Antibody Fv design against a phage tail assembly protein

The site on this phage tail assembly protein from Pseudomonadaceae asks a binder to handle two kinds of chemistry at once. Its mostly helical surface sets hydrophobic side chains, which favor burial, beside an acidic stretch whose charges are costly to remove from water without a partner.

Target sequence: MTEHSSKRWEGLSITGELQMGVYYSGLRHKTFTLRVPVAGDLVAAQELHPGAPFQMIMLEVYRRQLLSLGEIPTEAITTELLLGDLTESDLAIIADADAELEKKLAPPSAATPTGDESNTPSSATATG

Starting antibody Fv: VH: QVQLVQSGAEVKKPGSSVKVSCKASGYTSLWYAFSWVRQAPGQGLEYLGYILPFIDKTNYNDKFKGRVTITADKSTSTAYMELSSLRSEDTAVYYCARGRHNYGFTPIGVWGQGTMVTVSS VL: DVVMTQSPLSLPVTLGQPASISCRSSQSLLRSDGNTLLYWFQQRPGQSPRRLIYKASKRDSGVPDRFSGSGSGTDFTLKISRVEAEDVGVYYCMQSIQEPFTFGQGTKLEIK

All structures and binding outcomes here are computed, and none has been measured. Residues are numbered sequentially along each chain, not by an antibody scheme.

In the starting model, heavy-chain CDR-H1 and CDR-H2 cover target L42, F54, M58 and V61. Heavy-chain R100 in CDR-H3 pairs with target D98 and E102, and light-chain K55 pairs with target D96. Each design is made from the running best, initially this Fv, and compared with it.

Design 1 makes the heavy-chain replacements Y27->Q and W31->V, and predicted binding is weaker. In the starting Fv, these CDR-H1 rings both meet the target: the tyrosine lies against E102, and the tryptophan against M58 and V61. The variant cannot be placed reliably, so its contacts are unknown. Loss of aromatic surface is a plausible cause, and neither replacement is kept.

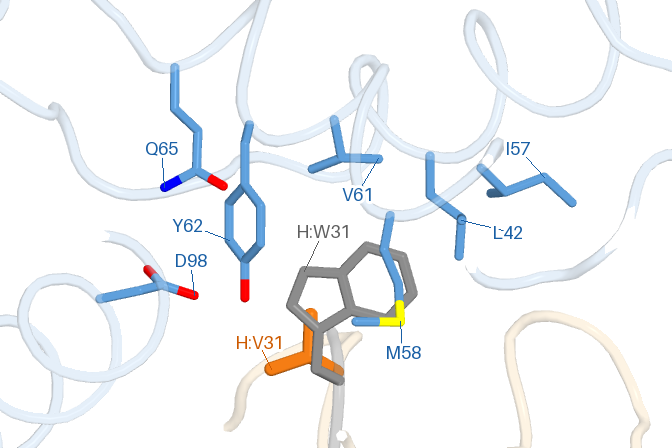
Heavy-chain W31->V is overlaid on the earlier pose, with the old side chain in gray, the new one in orange and target residues, including M58, V61 and Y62, in blue. In every panel, a dashed line is a polar contact in that particular model; the text follows the consensus of the predictions, so the two can differ.

Design 2 combines heavy-chain L30->F and L52->M and is expected to enhance affinity. Leucine at position 30 reaches only target L42, whereas phenylalanine also meets P37, V38, A39 and V61. Methionine at position 52 rests on target F54, as leucine did. The pose shifts, and heavy-chain F54 loses its packing against target L42. The new ring's broader coverage of nonpolar surface is the likelier source of the gain, though the replacements are not tested separately. Both enter the running best.

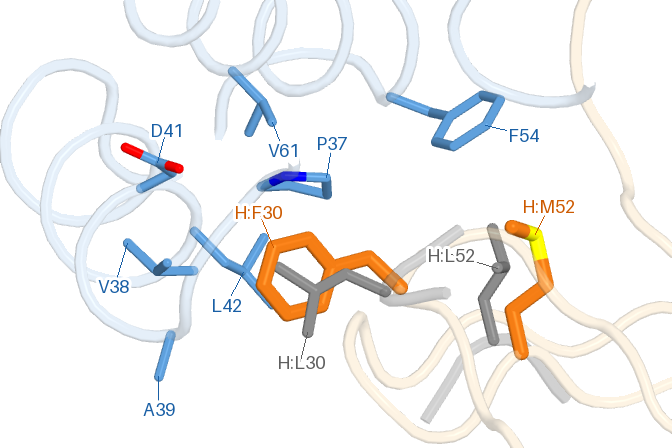
Heavy-chain L30->F and L52->M appear with target P37, V38, A39, L42, F54 and V61.

With heavy-chain F54->Y and R100->M, design 3 has much weaker predicted binding. The original phenylalanine only grazes target L42 and Q46, but the arginine lies along target D98 and A99 and forms salt bridges to D98 and E102. No dependable pose emerges for the variant. Methionine cannot balance those carboxylates, which suggests that the lost charge matters, although the added hydroxyl may also contribute. The running best is unchanged.

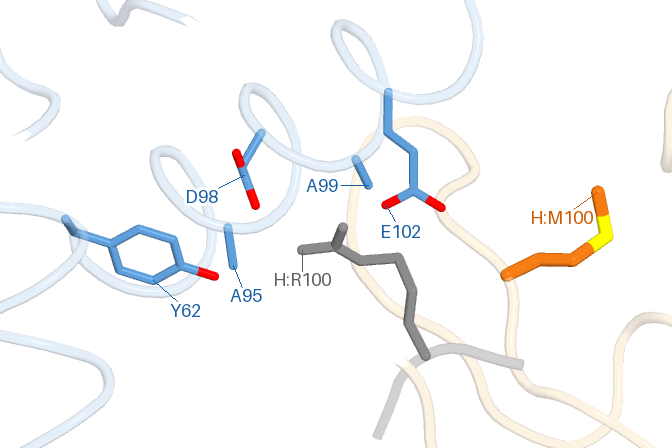
Heavy-chain R100->M is overlaid on the earlier pose near target D98, A99 and E102.

Design 4 carries heavy-chain W31->I and G104->Y, which together are expected to reduce affinity sharply. In the running best, the tryptophan spans target F54, M58 and V61, while the glycine has no consistent contact. The variant's placement is uncertain. Isoleucine may be too small to stand in for the indole ring, and tyrosine may crowd CDR-H3 or restrict its backbone. Both are dropped.

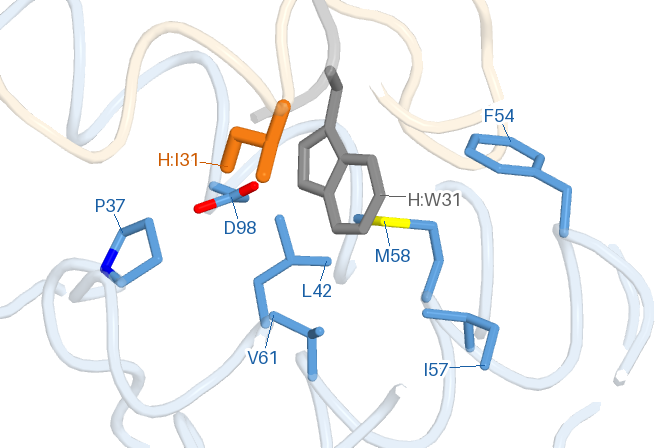
Heavy-chain W31->I is shown among target L42, F54, M58 and V61.

In design 5, heavy-chain I55->Y and K57->I weaken predicted binding. The tyrosine retains contact with target L42 and F54 and adds target I57, while the new isoleucine sits against target F54, which lysine only brushed. As the pose shifts, heavy-chain W31 gains packing with target Y62 and a hydrogen bond to D98, and heavy-chain F54 returns to target L42. These added contacts do not explain the decline, and the running best stands.

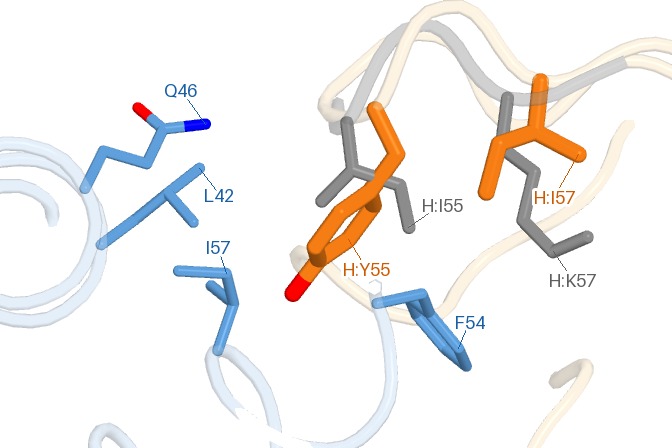
Heavy-chain I55->Y and K57->I are drawn beside target L42, Q46, F54 and I57.

Design 6 pairs heavy-chain I55->V with light-chain G34->I, and predicted binding is stronger. Valine stays on target F54 but gives up L42, which heavy-chain F54 now covers. The light-chain isoleucine lightly touches target Q19 and S89, where glycine had no stable contact. Elsewhere, heavy-chain N102 gains contact with target A95, and light-chain R31 forms a salt bridge to target E88. The benefit may therefore come indirectly, through neighboring residues. Both replacements are carried forward.

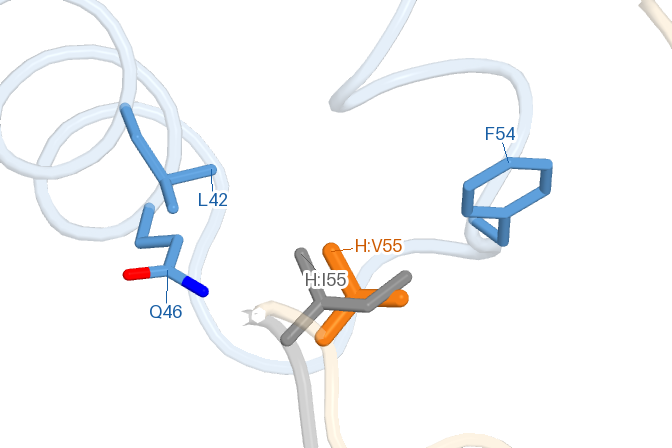
Heavy-chain I55->V is shown with target L42, Q46 and F54.

Design 7 introduces heavy-chain Y32->N and N102->D, and predicted binding is far weaker. Beforehand, the tyrosine lies against target E102 and hydrogen-bonds to it, while the asparagine touches target A95 and hydrogen-bonds to D96. The variant has no trustworthy pose. A shorter side chain at position 32 may fail to reach its partner, but that cannot be separated from the effect of the new charge. Neither replacement is retained.

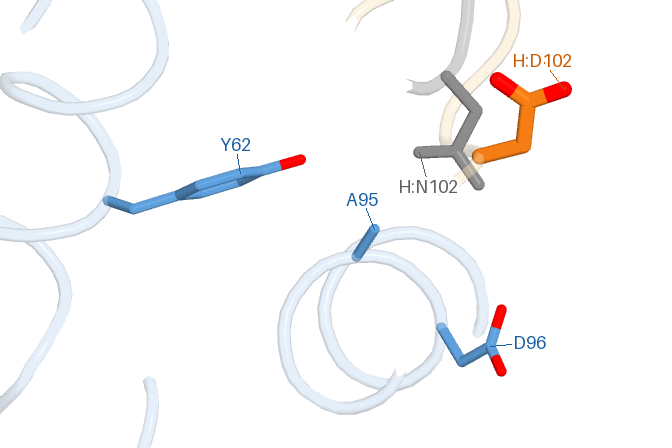
Heavy-chain N102->D appears near target Y62, A95 and D96.

Heavy-chain F30->V and light-chain K55->R make up design 8, which is expected to reduce affinity. Of the target patch that phenylalanine covered, valine reaches only L42. Arginine preserves the salt bridge to target D96. The pose moves, separating heavy-chain F54 from target L42 and heavy-chain N102 from target A95. Reduced hydrophobic coverage seems the simplest explanation, and the running best stays as it is.

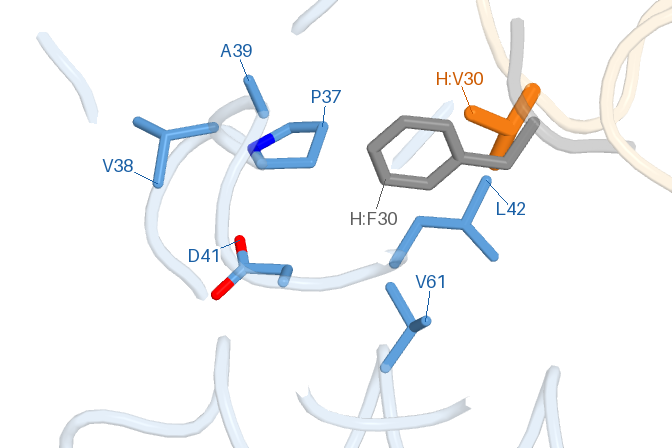
Heavy-chain F30->V is drawn with target P37, V38, A39, L42 and V61.

For design 9, with heavy-chain M52->L and Y103->A, predicted binding is much weaker. Position 52 contacts target F54 with either side chain. Alanine touches target L91, as tyrosine did, and also A92, but the pose shifts and heavy-chain K57 leaves target F54. The contacts account poorly for so large a loss, although removing the ring may leave space unfilled. The pair is discarded.

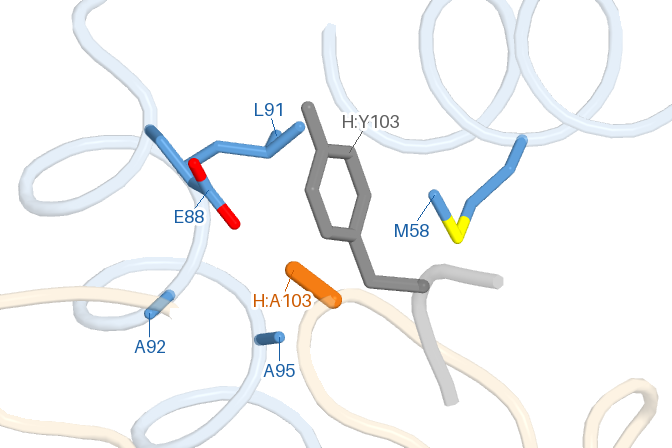
Heavy-chain Y103->A is shown near target M58, L91, A92 and A95.

Design 10 brings together heavy-chain H101->Y and N102->D and is expected to enhance affinity greatly. Position 101 remains marginal: histidine skims target F54 and M58, and tyrosine skims only F54. Position 102 stays against target A95 but switches its hydrogen bond from D96 to Y62, even though its new charge lies close to target D98. In the shifted pose, heavy-chain W31 and R100 also hydrogen-bond to target Y62, and the tryptophan packs against it.

This network around target Y62 plausibly outweighs the charge repulsion. The same aspartate accompanied a large loss in design 7, so it cannot be judged apart from the replacement paired with it. Both replacements join the running best.

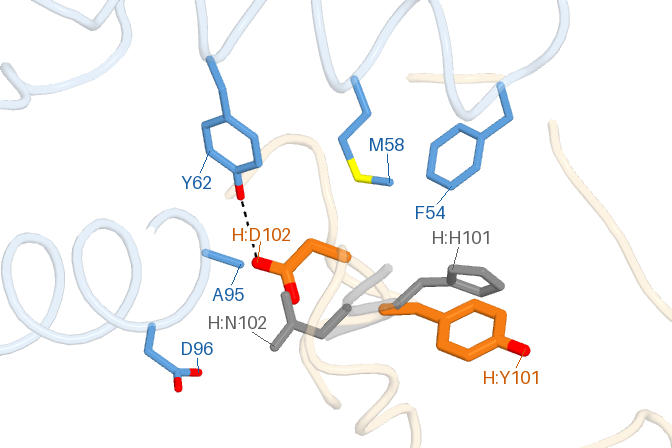
Heavy-chain H101->Y and N102->D appear with target F54, M58, Y62, A95 and D96.

Design 11 has heavy-chain V55->P and Y103->R, and its predicted binding is far weaker. In the running best, the tyrosine now nestles among target M58, L59, Y62, L91 and A95 and hydrogen-bonds to the backbone of Q55 and L59. Arginine keeps only A95 and adds a salt bridge to target D96, while proline loses valine's contact with target F54. The Fv adopts a different pose. The new ion pair apparently cannot repay the lost packing, and neither replacement is kept.

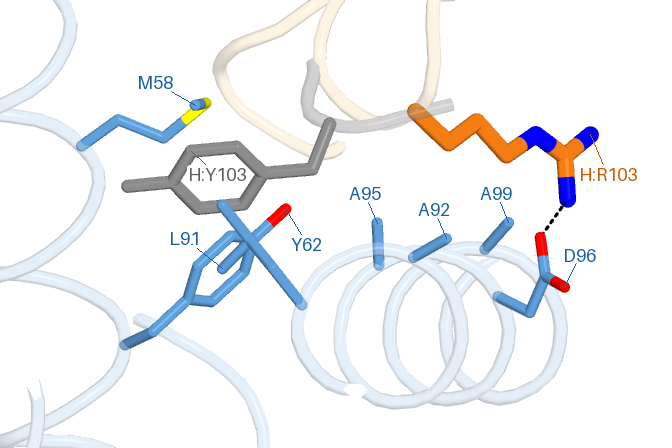
Heavy-chain Y103->R is drawn among target M58, Y62, L91, A95 and D96.

In design 12, heavy-chain D102->I and light-chain S32->N are expected to reduce affinity substantially. Isoleucine lies against target M58 and Y62 but cannot reproduce aspartate's hydrogen bond. The pose shifts, and heavy-chain W31 and R100 lose their bonds to target Y62 too, along with the tryptophan's packing there. Light-chain position 32 stays on target E88 and adds a backbone hydrogen bond to S89. The result is consistent with the polar network mattering more than added nonpolar contact. The running best holds.

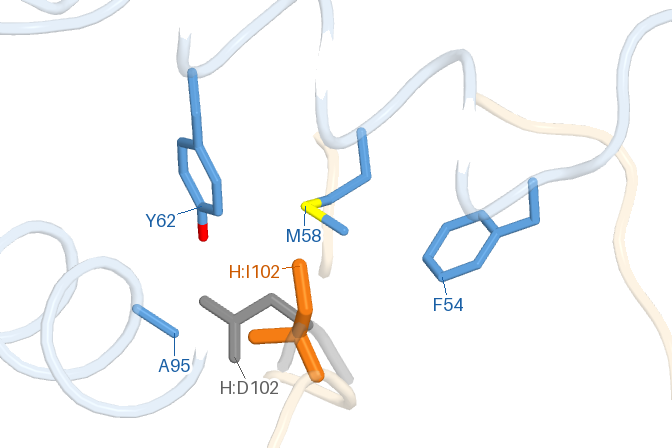
Heavy-chain D102->I is shown beside target F54, M58, Y62 and A95.

Design 13 makes heavy-chain F30->L and light-chain D33->K, leaving predicted binding much weaker. Leucine retains target L42 but loses P37 and V61. Lysine only grazes target Q19 and S89, to which aspartate was hydrogen-bonded. With the shift in pose, heavy-chain Y27 moves from target E102 to P107, and heavy-chain F54 comes off target L42. Losses on either chain could be responsible, and both replacements are set aside.

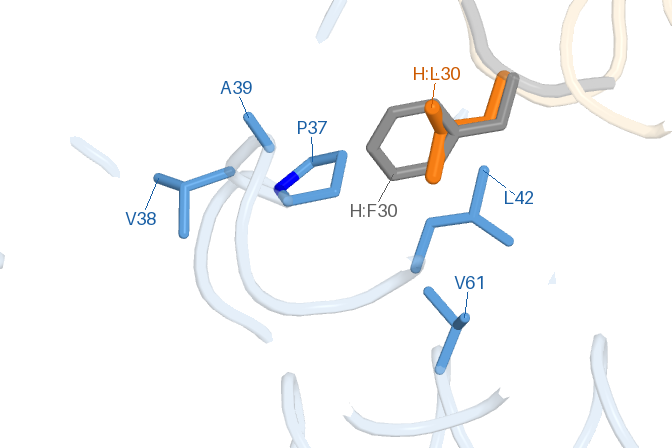
Heavy-chain F30->L appears with target P37, L42 and V61.

Light-chain S32->H and N35->R, in design 14, are expected to reduce affinity. Histidine makes only glancing contact with target E88, where serine sat closely. Arginine forms a salt bridge to that glutamate, replacing asparagine's faint contact with target A92. However, the pose shifts: heavy-chain R100 loses its hydrogen bond to target Y62 and its packing against D98, and light-chain D33 loses its bond to target Q19. The added salt bridge seems not to offset these disturbances, so the pair is not kept.

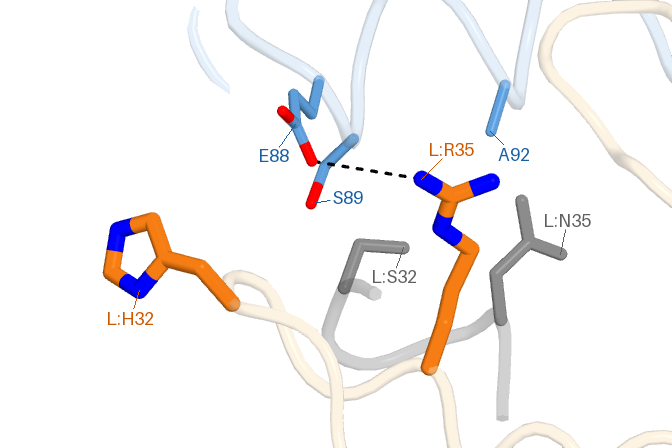
Light-chain S32->H and N35->R are drawn with target E88, S89 and A92.

The best design overall is design 10, with a confidently modelled interface and much stronger predicted binding than the starting Fv. It carries heavy-chain L30->F, L52->M, I55->V, H101->Y and N102->D, together with light-chain G34->I.

Final sequence: VH: QVQLVQSGAEVKKPGSSVKVSCKASGYTSFWYAFSWVRQAPGQGLEYLGYIMPFVDKTNYNDKFKGRVTITADKSTSTAYMELSSLRSEDTAVYYCARGRYDYGFTPIGVWGQGTMVTVSS VL: DVVMTQSPLSLPVTLGQPASISCRSSQSLLRSDINTLLYWFQQRPGQSPRRLIYKASKRDSGVPDRFSGSGSGTDFTLKISRVEAEDVGVYYCMQSIQEPFTFGQGTKLEIK

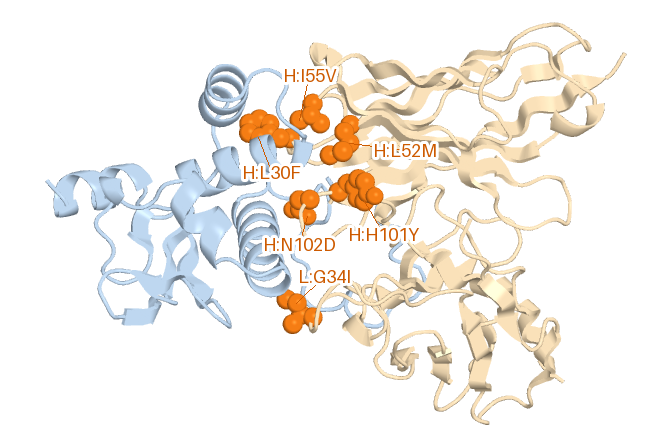
The final complex shows the target in pale blue and the binder in pale orange, with side chains that differ from the start as orange spheres.

Because the replacements come in pairs, preferences at single positions are inferences. On the hydrophobic surface, the predictions favor large heavy-chain aromatics: F30 over target P37, L42 and V61, W31 across target F54, M58, V61 and Y62, and Y103 between target M58 and L91, where it also hydrogen-bonds to backbone. Moderate nonpolar side chains, heavy-chain M52 and V55, suit target F54. Around target Y62, the favored arrangement is hydrogen bonding from heavy-chain W31, R100 and D102, with heavy-chain Y101 alongside.

Along the acidic stretch, the predictions favor positive partners: heavy-chain R100 for target D98 and E102, light-chain K55 for target D96, and light-chain R31 for target E88. Heavy-chain Y32 supplies hydrogen bonding to target E102, as light-chain D33 does to target Q19 and S89. The predictions argue against shrinking the aromatics, making heavy-chain positions 100 or 102 nonpolar, and adding positive charge where it displaces existing packing or hydrogen bonds.